Designing a minibinder against kinesin light chain from Emiliania huxleyi

Target sequence: MQKHGHPDIATALNNLADTCYLQGALEEAERLQRELWSFQRERLGDGHPQTLKVMGILLPVTLTAQGRFAEAMGLCSEAGSQMDEHLGEMHPHTIAAAALREVLAAHALYSAPPPI

Starting binder sequence: MSKREERKEELRKRAGEVFKKNPDLREDIKKNLNKDTVEENKKKLEKAKEEGKDEDYDDYDDDEDNWAIMEVILEIALEIIDED

In silico complex, binder last:
Amino acid sequence: MQKHGHPDIATALNNLADTCYLQGALEEAERLQRELWSFQRERLGDGHPQTLKVMGILLPVTLTAQGRFAEAMGLCSEAGSQMDEHLGEMHPHTIAAAALREVLAAHALYSAPPPI
Amino acid sequence: MSKREERKEELRKRAGEVFKKNPDLREDIKKNLNKDTVEENKKKLEKAKEEGKDEDYDDYDDDEDNWAIMEVILEIALEIIDED
């Protein structure tokens, strides 16, 4: 019944990206997730939990499935730091990003990008 | 079977393909990932699942993606660590 919140654009993008991801259309899922990320940034701000979820969990998982580990690590790490500061260590998004980062760090230890 | 469990099984198949394509990732997990840290992260995720039901995330209904993805990642990591 309640499909409302903000206009249905964010919900539609998320649902379509989810469908593409589960069907294996990873390039289309990524494109839709980048649109969703841009939309959430404009609507809610860079540090909002819903914006950080796209940046640090959804998009990095799609990139990881594509084998793009360094890019996934960069986004996951940056968003995870913001989640830690704004949402706290026990927030579900923070825990999810930290877990993904640990798996990527096991591989990226040999090619991790330098911190700023 | 819940939507969450169906999605988790699909993600497990896809994660398996990633590890097949990237054997160096599998060996790096064995060598570099601490079993105690993975177990603690798994416990934190389970606790957050219980407490997350009380959080106010009404803007969209996709918290299940976080749980399914992370459960698959942590389960695979533990399986790789425990193989030898």
């Amino acid at each position: 019944m309640q499909k409302h919140g903000h206009p249905d654009i964010a919900t539609a993008l998320n649902n379509l990206a989810d469908t593409c991801y589960l069907q294996g259309a990873l390039e289309e899922a990524e494109r839709l997730q980048r649109e969703l990320w841009s939309f959430q940034r404009e609507r809610l701000g860079d540090g909002h939990p819903q914006t950080l979820k796209v940046m640090g969990i959804l998009l990095p998982v799609t990139l990881t499935a594509q084998g793009r580990f360094a890019e996934a690590m960069g986004l996951c790490s940056e968003a995870g730091s913001q989640m830690d500061e704004h949402l706290g260590e026990m927030h579900p998004h923070t825990i999810a990003a930290a877990a993904l980062r640990e798996v990527l760090a096991a591989h990226a230890l040999y090619s991790a990008p330098p911190p700023i | 079977m819940s939507k969450r469990e169906e999605r988790k099984e699909e993600l497990r198949k896809r994660a398996g393909e990633v590890f097949k394509k990237n054997p160096d990732l599998r060996e790096d997990i064995k060598k570099n990932l601490n079993k105690d840290t993975v177990e603690e992260n798994k416990k934190k995720l389970e606790k957050a699942k219980e407490e997350g039901k009380d959080e106010d995330y009404d803007d969209y209904d996709d918290d299940e993606d976080n749980w399914a993805i992370m459960e698959v990642i942590l389960e695979i990591a533990l399986e790789i660590i425990d193989e030898d």

Every structure and binding outcome here is a prediction, with no laboratory measurement behind it.

Step 1. Q: The binder's Asn32 hydrogen-bonds to target Tyr110 and the Ala106 backbone, while its Lys44 and Ile73 touch target Ile95 and Val103, respectively. In what direction, if any, would N32S, K44F and I73F move predicted binding? A: Sharply downward from the start. No reliable bound arrangement emerges, so no contacts show which replacement is responsible.

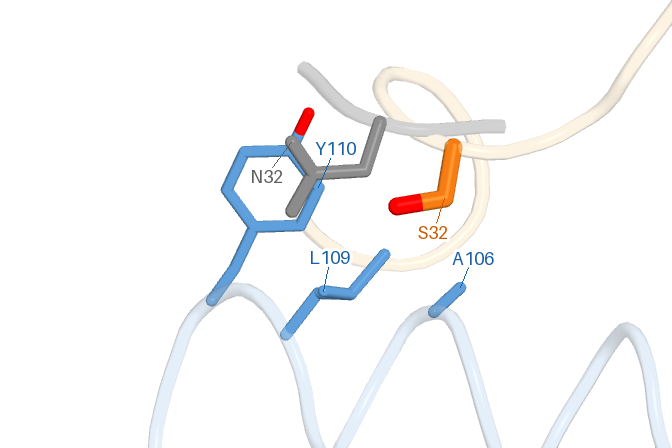
N32S near target Ala106 and Tyr110, with the old side chain gray, the new one orange and target residues blue. Here and below, any dashes link polar atoms that lie close in one sampled model; only those that persist from model to model count as bonds in the text.

Step 2. Q: Binder Asp58 lies in a loop with no lasting target contact. Would dropping D58E mean missing a better binder? A: No, it is predicted to bind about the same. Glu58 keeps the charge and also finds no steady partner, which probably explains the result. The start remains the running best.

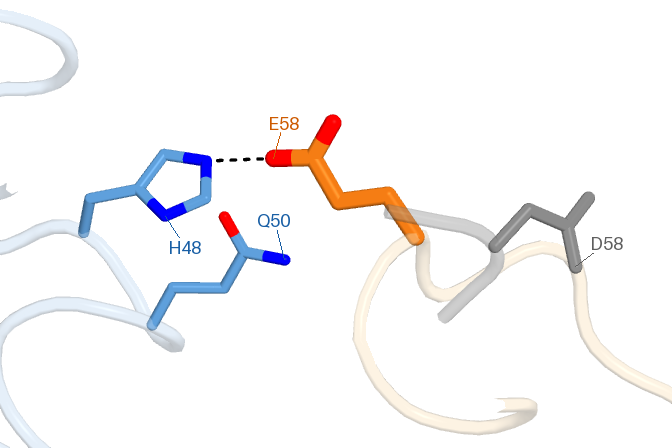
D58E with target His48 and Gln50.

Step 3. Q: Binder Val18 touches target Ala65, Asn32 bonds to target Ala106 and Tyr110, and Ala48 rests on target Pro92. How do V18Y, N32W and A48W affect the bound state? A: The modelled bound state is strongly destabilised, and the binder cannot be placed with confidence. Three large aromatic side chains may be more than these sites can hold.

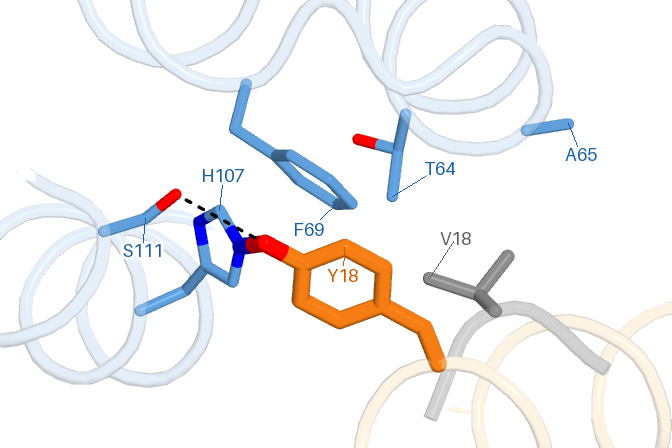
V18Y with target Thr64, Ala65 and Phe69.

Step 4. Q: Binder Leu33 lies against target Glu102 and Ala106, and binder Leu45 against target Ile95. Would you keep a variant with L33E and L45E? A: Drop it; predicted binding suffers badly, and no convincing complex forms. Plausibly, one new carboxylate is repelled by target Glu102 while the other sits poorly on a nonpolar surface.

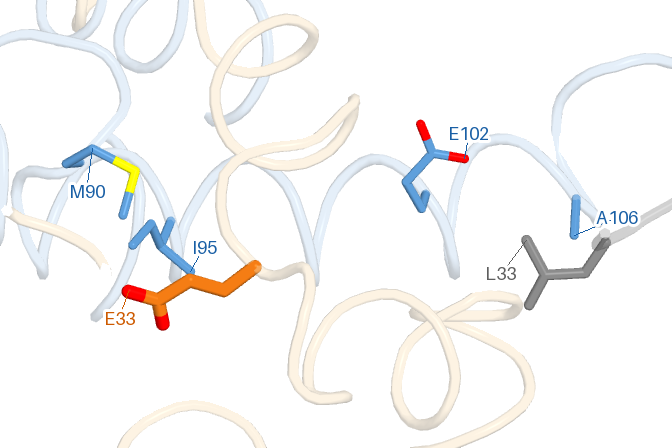
L33E, overlaid on the earlier pose, with target Glu102 and Ala106.

Step 5. Q: Binder Asp28 hydrogen-bonds to target His107. In binder helix 4, Asp62 grazes target Asn14 and Asn15, and Asp63 grazes target Lys53. Do D28E, D62N and D63S make a better binder? A: No, a much worse one in the prediction. Its placement is uncertain, leaving the cost of these modest chemical changes unexplained.

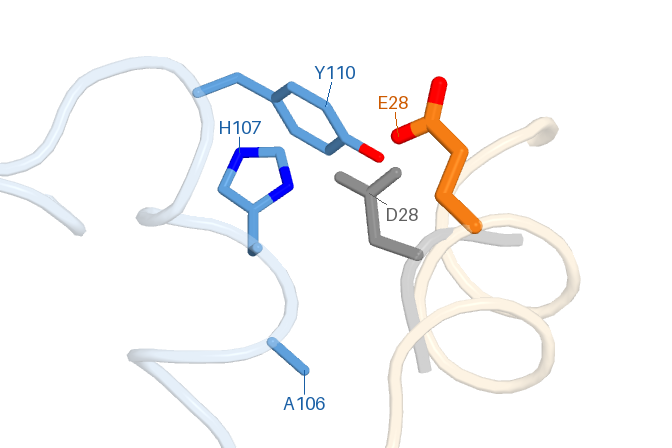
D28E, overlaid on the earlier pose, with target Ala106, His107 and Tyr110.

Step 6. Q: Binder Arg14 lies along target Tyr21 and Leu22 and bonds to the Tyr21 backbone; binder Asp24 just reaches target His107. What is the expected effect of R14E and D24H? A: They are expected to diminish binding greatly, with no dependable pose. Reversing the charge at position 14 may be costly near a target helix that carries acidic Asp18.

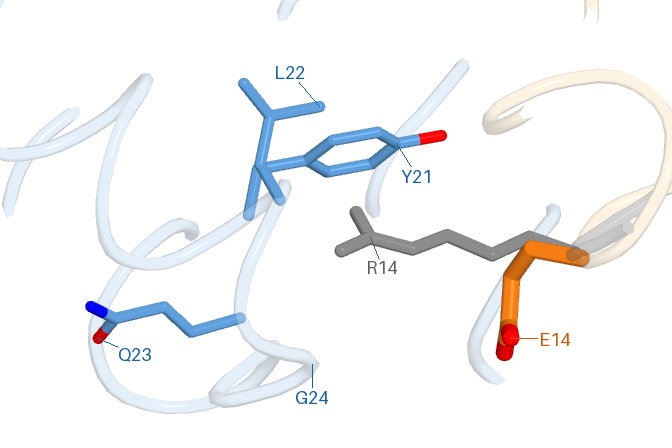
R14E, overlaid on the earlier pose, with target Tyr21 and Leu22.

Step 7. Q: Binder Asp28 bonds to target His107, binder Lys47 has no steady partner, and binder Leu74 touches target Ala99. Which way, if any, would D28L, K47A and L74F move predicted binding? A: Far downward, with no trustworthy complex. Leucine cannot supply the side-chain hydrogen bond, and phenylalanine may crowd target Ala99, but neither effect is isolated.

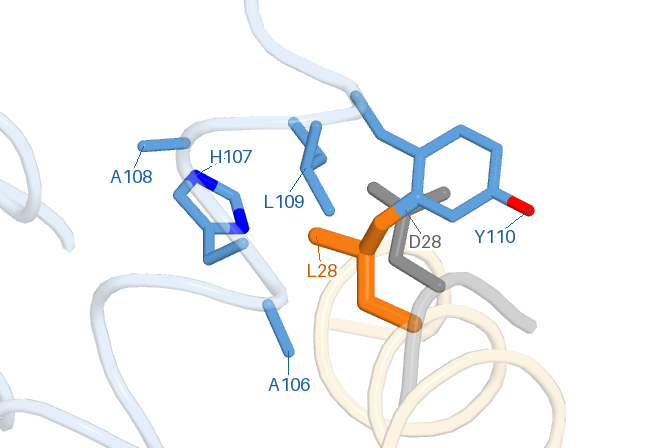
D28L with target Ala106, His107 and Tyr110.

Step 8. Q: In binder helix 4, Asp62 brushes target Asn14 and Asn15, and Asp65 sits near target Asp18. Would dropping D62Q and D65F mean missing a better binder? A: Yes, predicted binding is far better, and this becomes the running best. Phe65 settles against target Asp18 and Leu22, Gln62 makes only light contacts, and binder Asp63 gains a salt bridge with target Lys53. Trading repulsion between two acids for packing is the likely benefit, though the replacements are not tested separately.

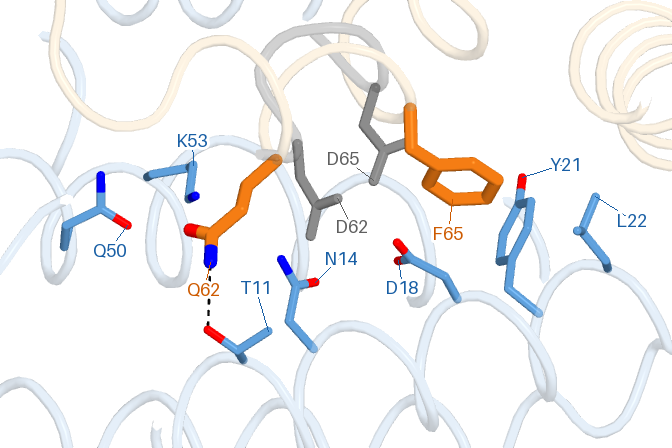
D62Q and D65F with target Asn14, Asp18, Leu22 and Lys53.

Step 9. Q: Binder Tyr57 now hydrogen-bonds to target His93, its loop neighbour Asp58 has no steady contact, and binder Phe65 covers target Asp18 and Leu22. How do Y57R, D58K and F65L affect the bound state? A: It is greatly destabilised in the model, and the pose is unreliable. The loop's added positive charge or the loss of aromatic rings could be responsible.

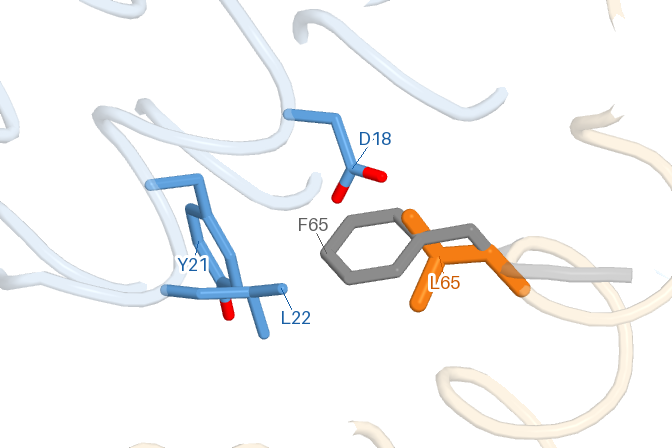
F65L with target Asp18, Tyr21 and Leu22.

Step 10. Q: In binder helix 3, Thr37 touches target Glu102 and Lys44 touches target Ile95. Would you keep T37I with K44E? A: Drop them; computed binding suffers severely, and no clear arrangement is found. Isoleucine may suit an acidic neighbour poorly, and glutamate offers target Ile95 less hydrocarbon than lysine does.

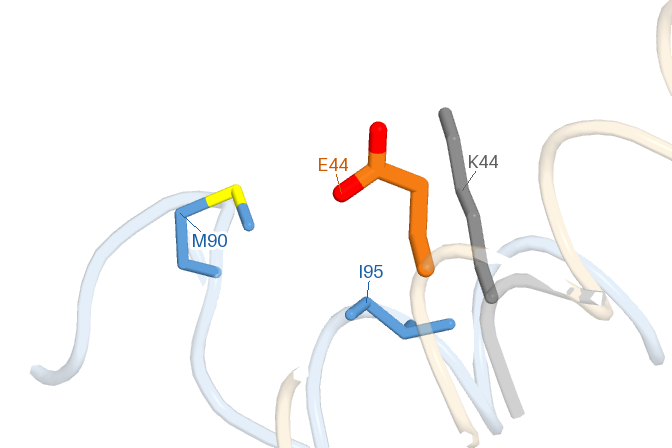
K44E with target Met90 and Ile95.

Step 11. Q: Binder Tyr57 hydrogen-bonds to target His93. Does Y57F make a better binder? A: No, it is predicted to be little different, so tyrosine stays. Phe57 lacks the hydroxyl and keeps no regular contact, suggesting that this bond contributes little.

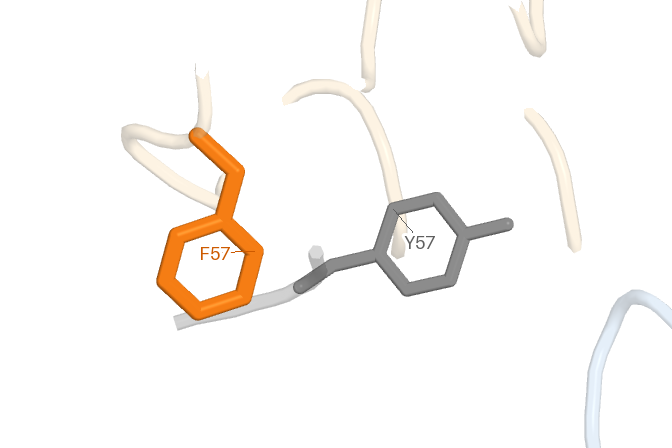
Y57F, with the old binder overlaid on the new pose and no target residue near enough to draw.

Step 12. Q: Binder Arg7 touches target Leu22, while binder Asp28 and Asp59 hydrogen-bond to target His107 and Gln50, respectively. What is the expected effect of R7A, D28H and D59R? A: They are expected to diminish binding greatly. The binder shifts: Ala7 scarcely reaches target Leu22, His28 lies against target Ala106 and Tyr110, and Arg59 has no steady partner. Losing both hydrogen bonds probably contributes.

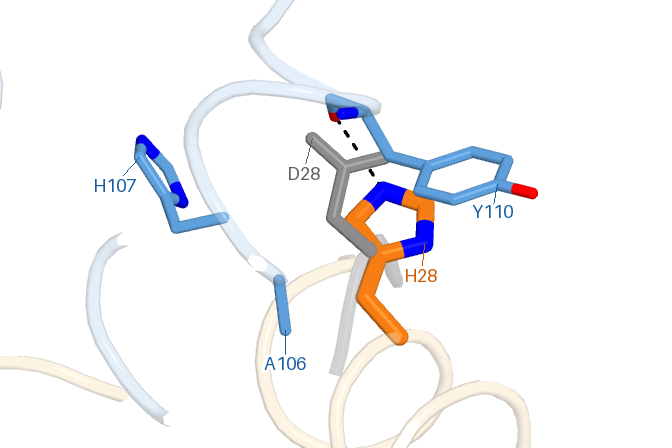
D28H with target Ala106, His107 and Tyr110.

Step 13. Q: Gly52, in binder helix 3, makes no lasting target contact. In what direction, if any, would G52W move predicted binding? A: Sharply upward, and it joins the running best. Trp52 rests on target His91 and Pro92, and binder Leu45 also reaches that proline. Binder Asn66 gains a hydrogen bond to target Asp18. This lone replacement earns the credit, probably because its broad ring covers surface that glycine leaves bare.

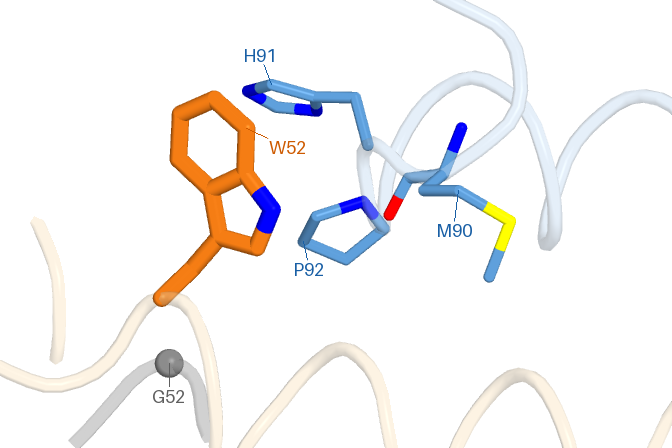
G52W with target Met90, His91 and Pro92.

Step 14. Q: Binder Glu10 grazes target Leu22, Asp28 bonds to target His107, and Asp63 engages target Gln50, Lys53 and His93. Would dropping E10R, D28Q and D63S mean missing a better binder? A: No, predicted binding declines steeply. Arg10 meets target Leu22, but Gln28 moves to target Ala106 and Tyr110, and Ser63 loses steady contact. The missing His107 bond and Lys53 salt bridge are likely costs.

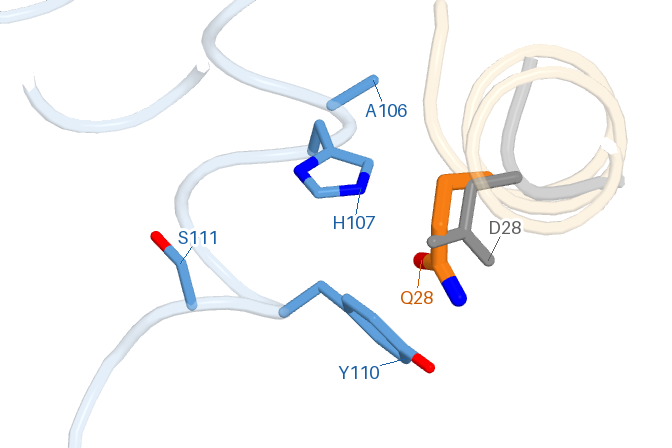
D28Q with target Ala106, His107 and Tyr110.

Step 15. Q: Binder Arg7 brushes target Leu22. In binder helix 4, Asn66 hydrogen-bonds to target Asp18 and Lys53, and Trp67 covers target Pro92 and His93. How do R7N, N66Y and W67K affect the bound state? A: The modelled bound state is destabilised, and the pose shifts. Asn7 stays marginal, and Lys67 holds no steady contact. Tyr66 meets target Lys53, Ile57, Leu58 and His93, which apparently does not repay the lost tryptophan packing and asparagine bonds.

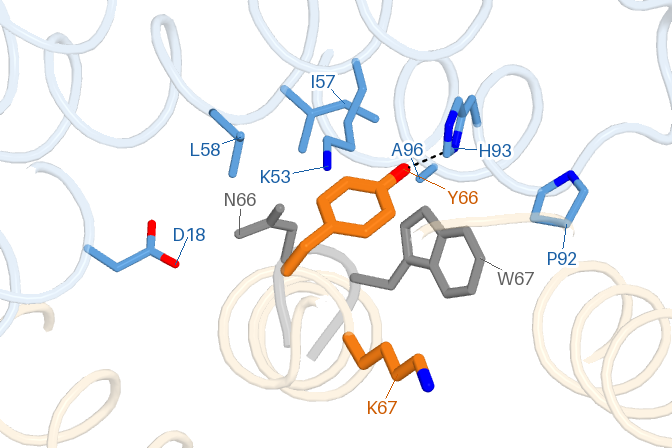
N66Y and W67K with target Asp18, Lys53, Pro92 and His93.

Step 16. Q: Binder Asn41 touches target Ala99, and binder Met70 touches target Ala96, Ala99 and Leu100. Would you keep N41Y with M70Q? A: Either way; predicted binding hardly shifts, and the running best stands. Tyr41 spreads over target Ala98, Ala99 and Glu102, while Gln70 retains target Ala96 and Leu100. Added ring contact may offset placing a polar group on a nonpolar patch.

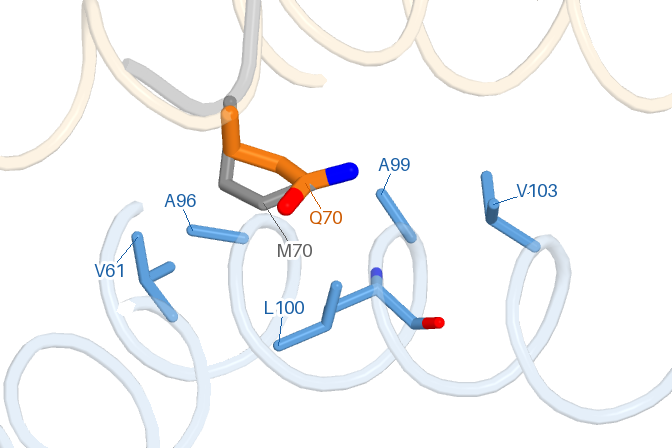
M70Q with target Ala96, Ala99 and Leu100.

Step 17. Q: Binder Arg14 bonds to the backbone of target Tyr21, Leu25 touches target Phe69 and His107, and Met70 touches target Ala96, Ala99 and Leu100. Do R14M, L25F and M70V make a better binder? A: Yes, in the prediction, and all three enter the running best. Met14 lies against target Tyr21 and Gly24, Phe25 adds target Leu104, and Val70 keeps only target Ala96. Fuller nonpolar packing at positions 14 and 25 may outweigh the lost contacts, though individual shares are unknown.

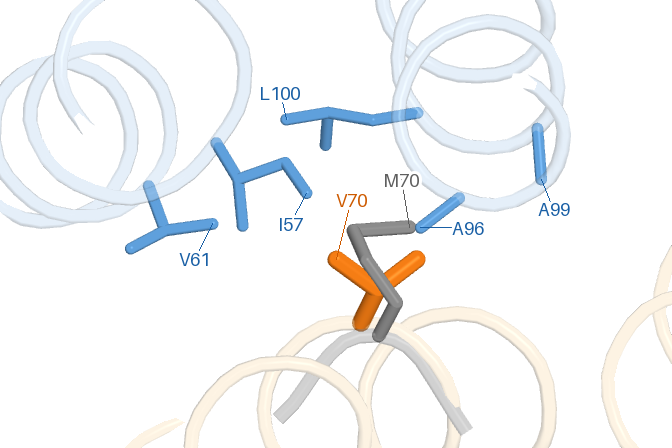
M70V with target Ala96, Ala99 and Leu100.

Step 18. Q: Binder Asn32 touches target Ala106 and Tyr110 and bonds to the Ala106 backbone; binder Asp58 skims target Gln2 and His4. What is the expected effect of N32H and D58E? A: Essentially none is expected, and neither is carried forward. Glu58 has no steady partner, and His32 keeps the packing without the hydrogen bond, suggesting that this bond is dispensable.

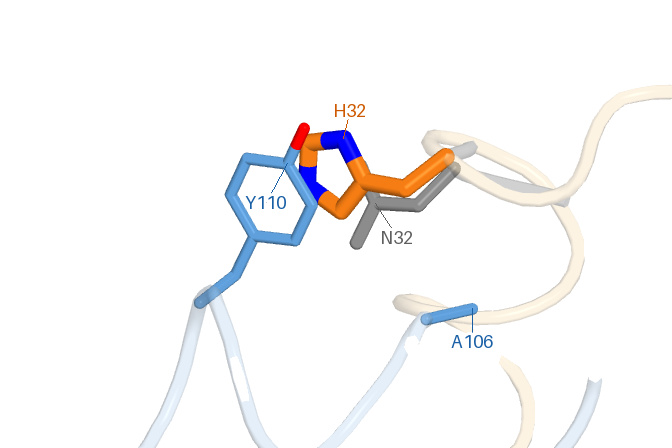
N32H with target Ala106 and Tyr110.

Step 19. Q: In binder helix 2, Asp24 grazes target His107, and Asn32 contacts target Ala106 and Tyr110. Which way, if any, would D24S and N32H move predicted binding? A: It stays about level, and the running best is unchanged. Ser24 remains peripheral and His32 again touches both target residues, so preserved packing seems sufficient.

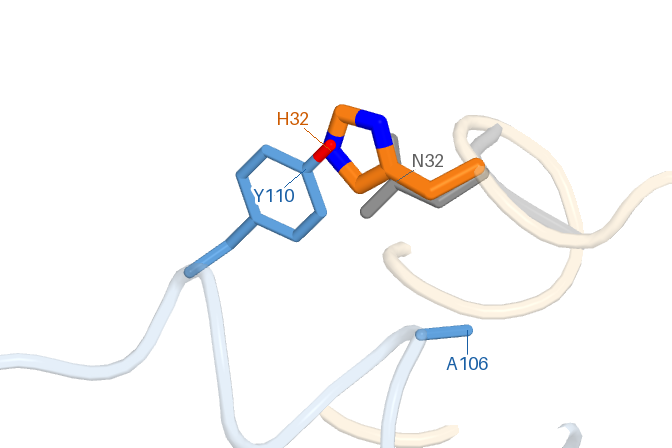
N32H beside target Ala106 and Tyr110.

The overall best design comes from step 17. It carries R14M, L25F, G52W, D62Q, D65F and M70V, and is predicted to bind far better than the start, with a confidently modelled interface.

Final sequence: MSKREERKEELRKMAGEVFKKNPDFREDIKKNLNKDTVEENKKKLEKAKEEWKDEDYDDYDQDEFNWAIVEVILEIALEIIDED

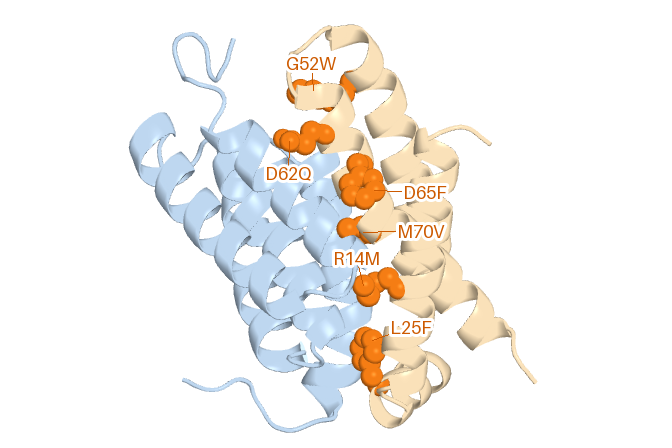
The final complex, with the target pale blue, the binder pale orange and side chains that differ from the start as orange spheres.

The predictions favor broad nonpolar coverage of this target. The clearest case is binder Trp52 on target His91 and Pro92, with binder Leu45 and Trp67 meeting the same proline. Grouped replacements also support binder Phe65 over target Asp18 and Leu22, Phe25 among target Phe69, Leu104 and His107, and Met14 against target Tyr21.

They also favor keeping short polar side chains where these have partners: binder Asp28 with target His107, Asp63 with target Gln50 and Lys53, and Asn66 with target Asn14, Asp18 and Lys53. Every variant replacing binder Asp28 fares far worse, although each carries other changes too. Binder positions 32, 57, 58 and 70 tolerate some variation.

The predictions argue against placing an acid beside target Asp18, putting charges in place of the binder's packed leucines or Trp67, and enlarging binder positions 18, 32 and 48 all at once.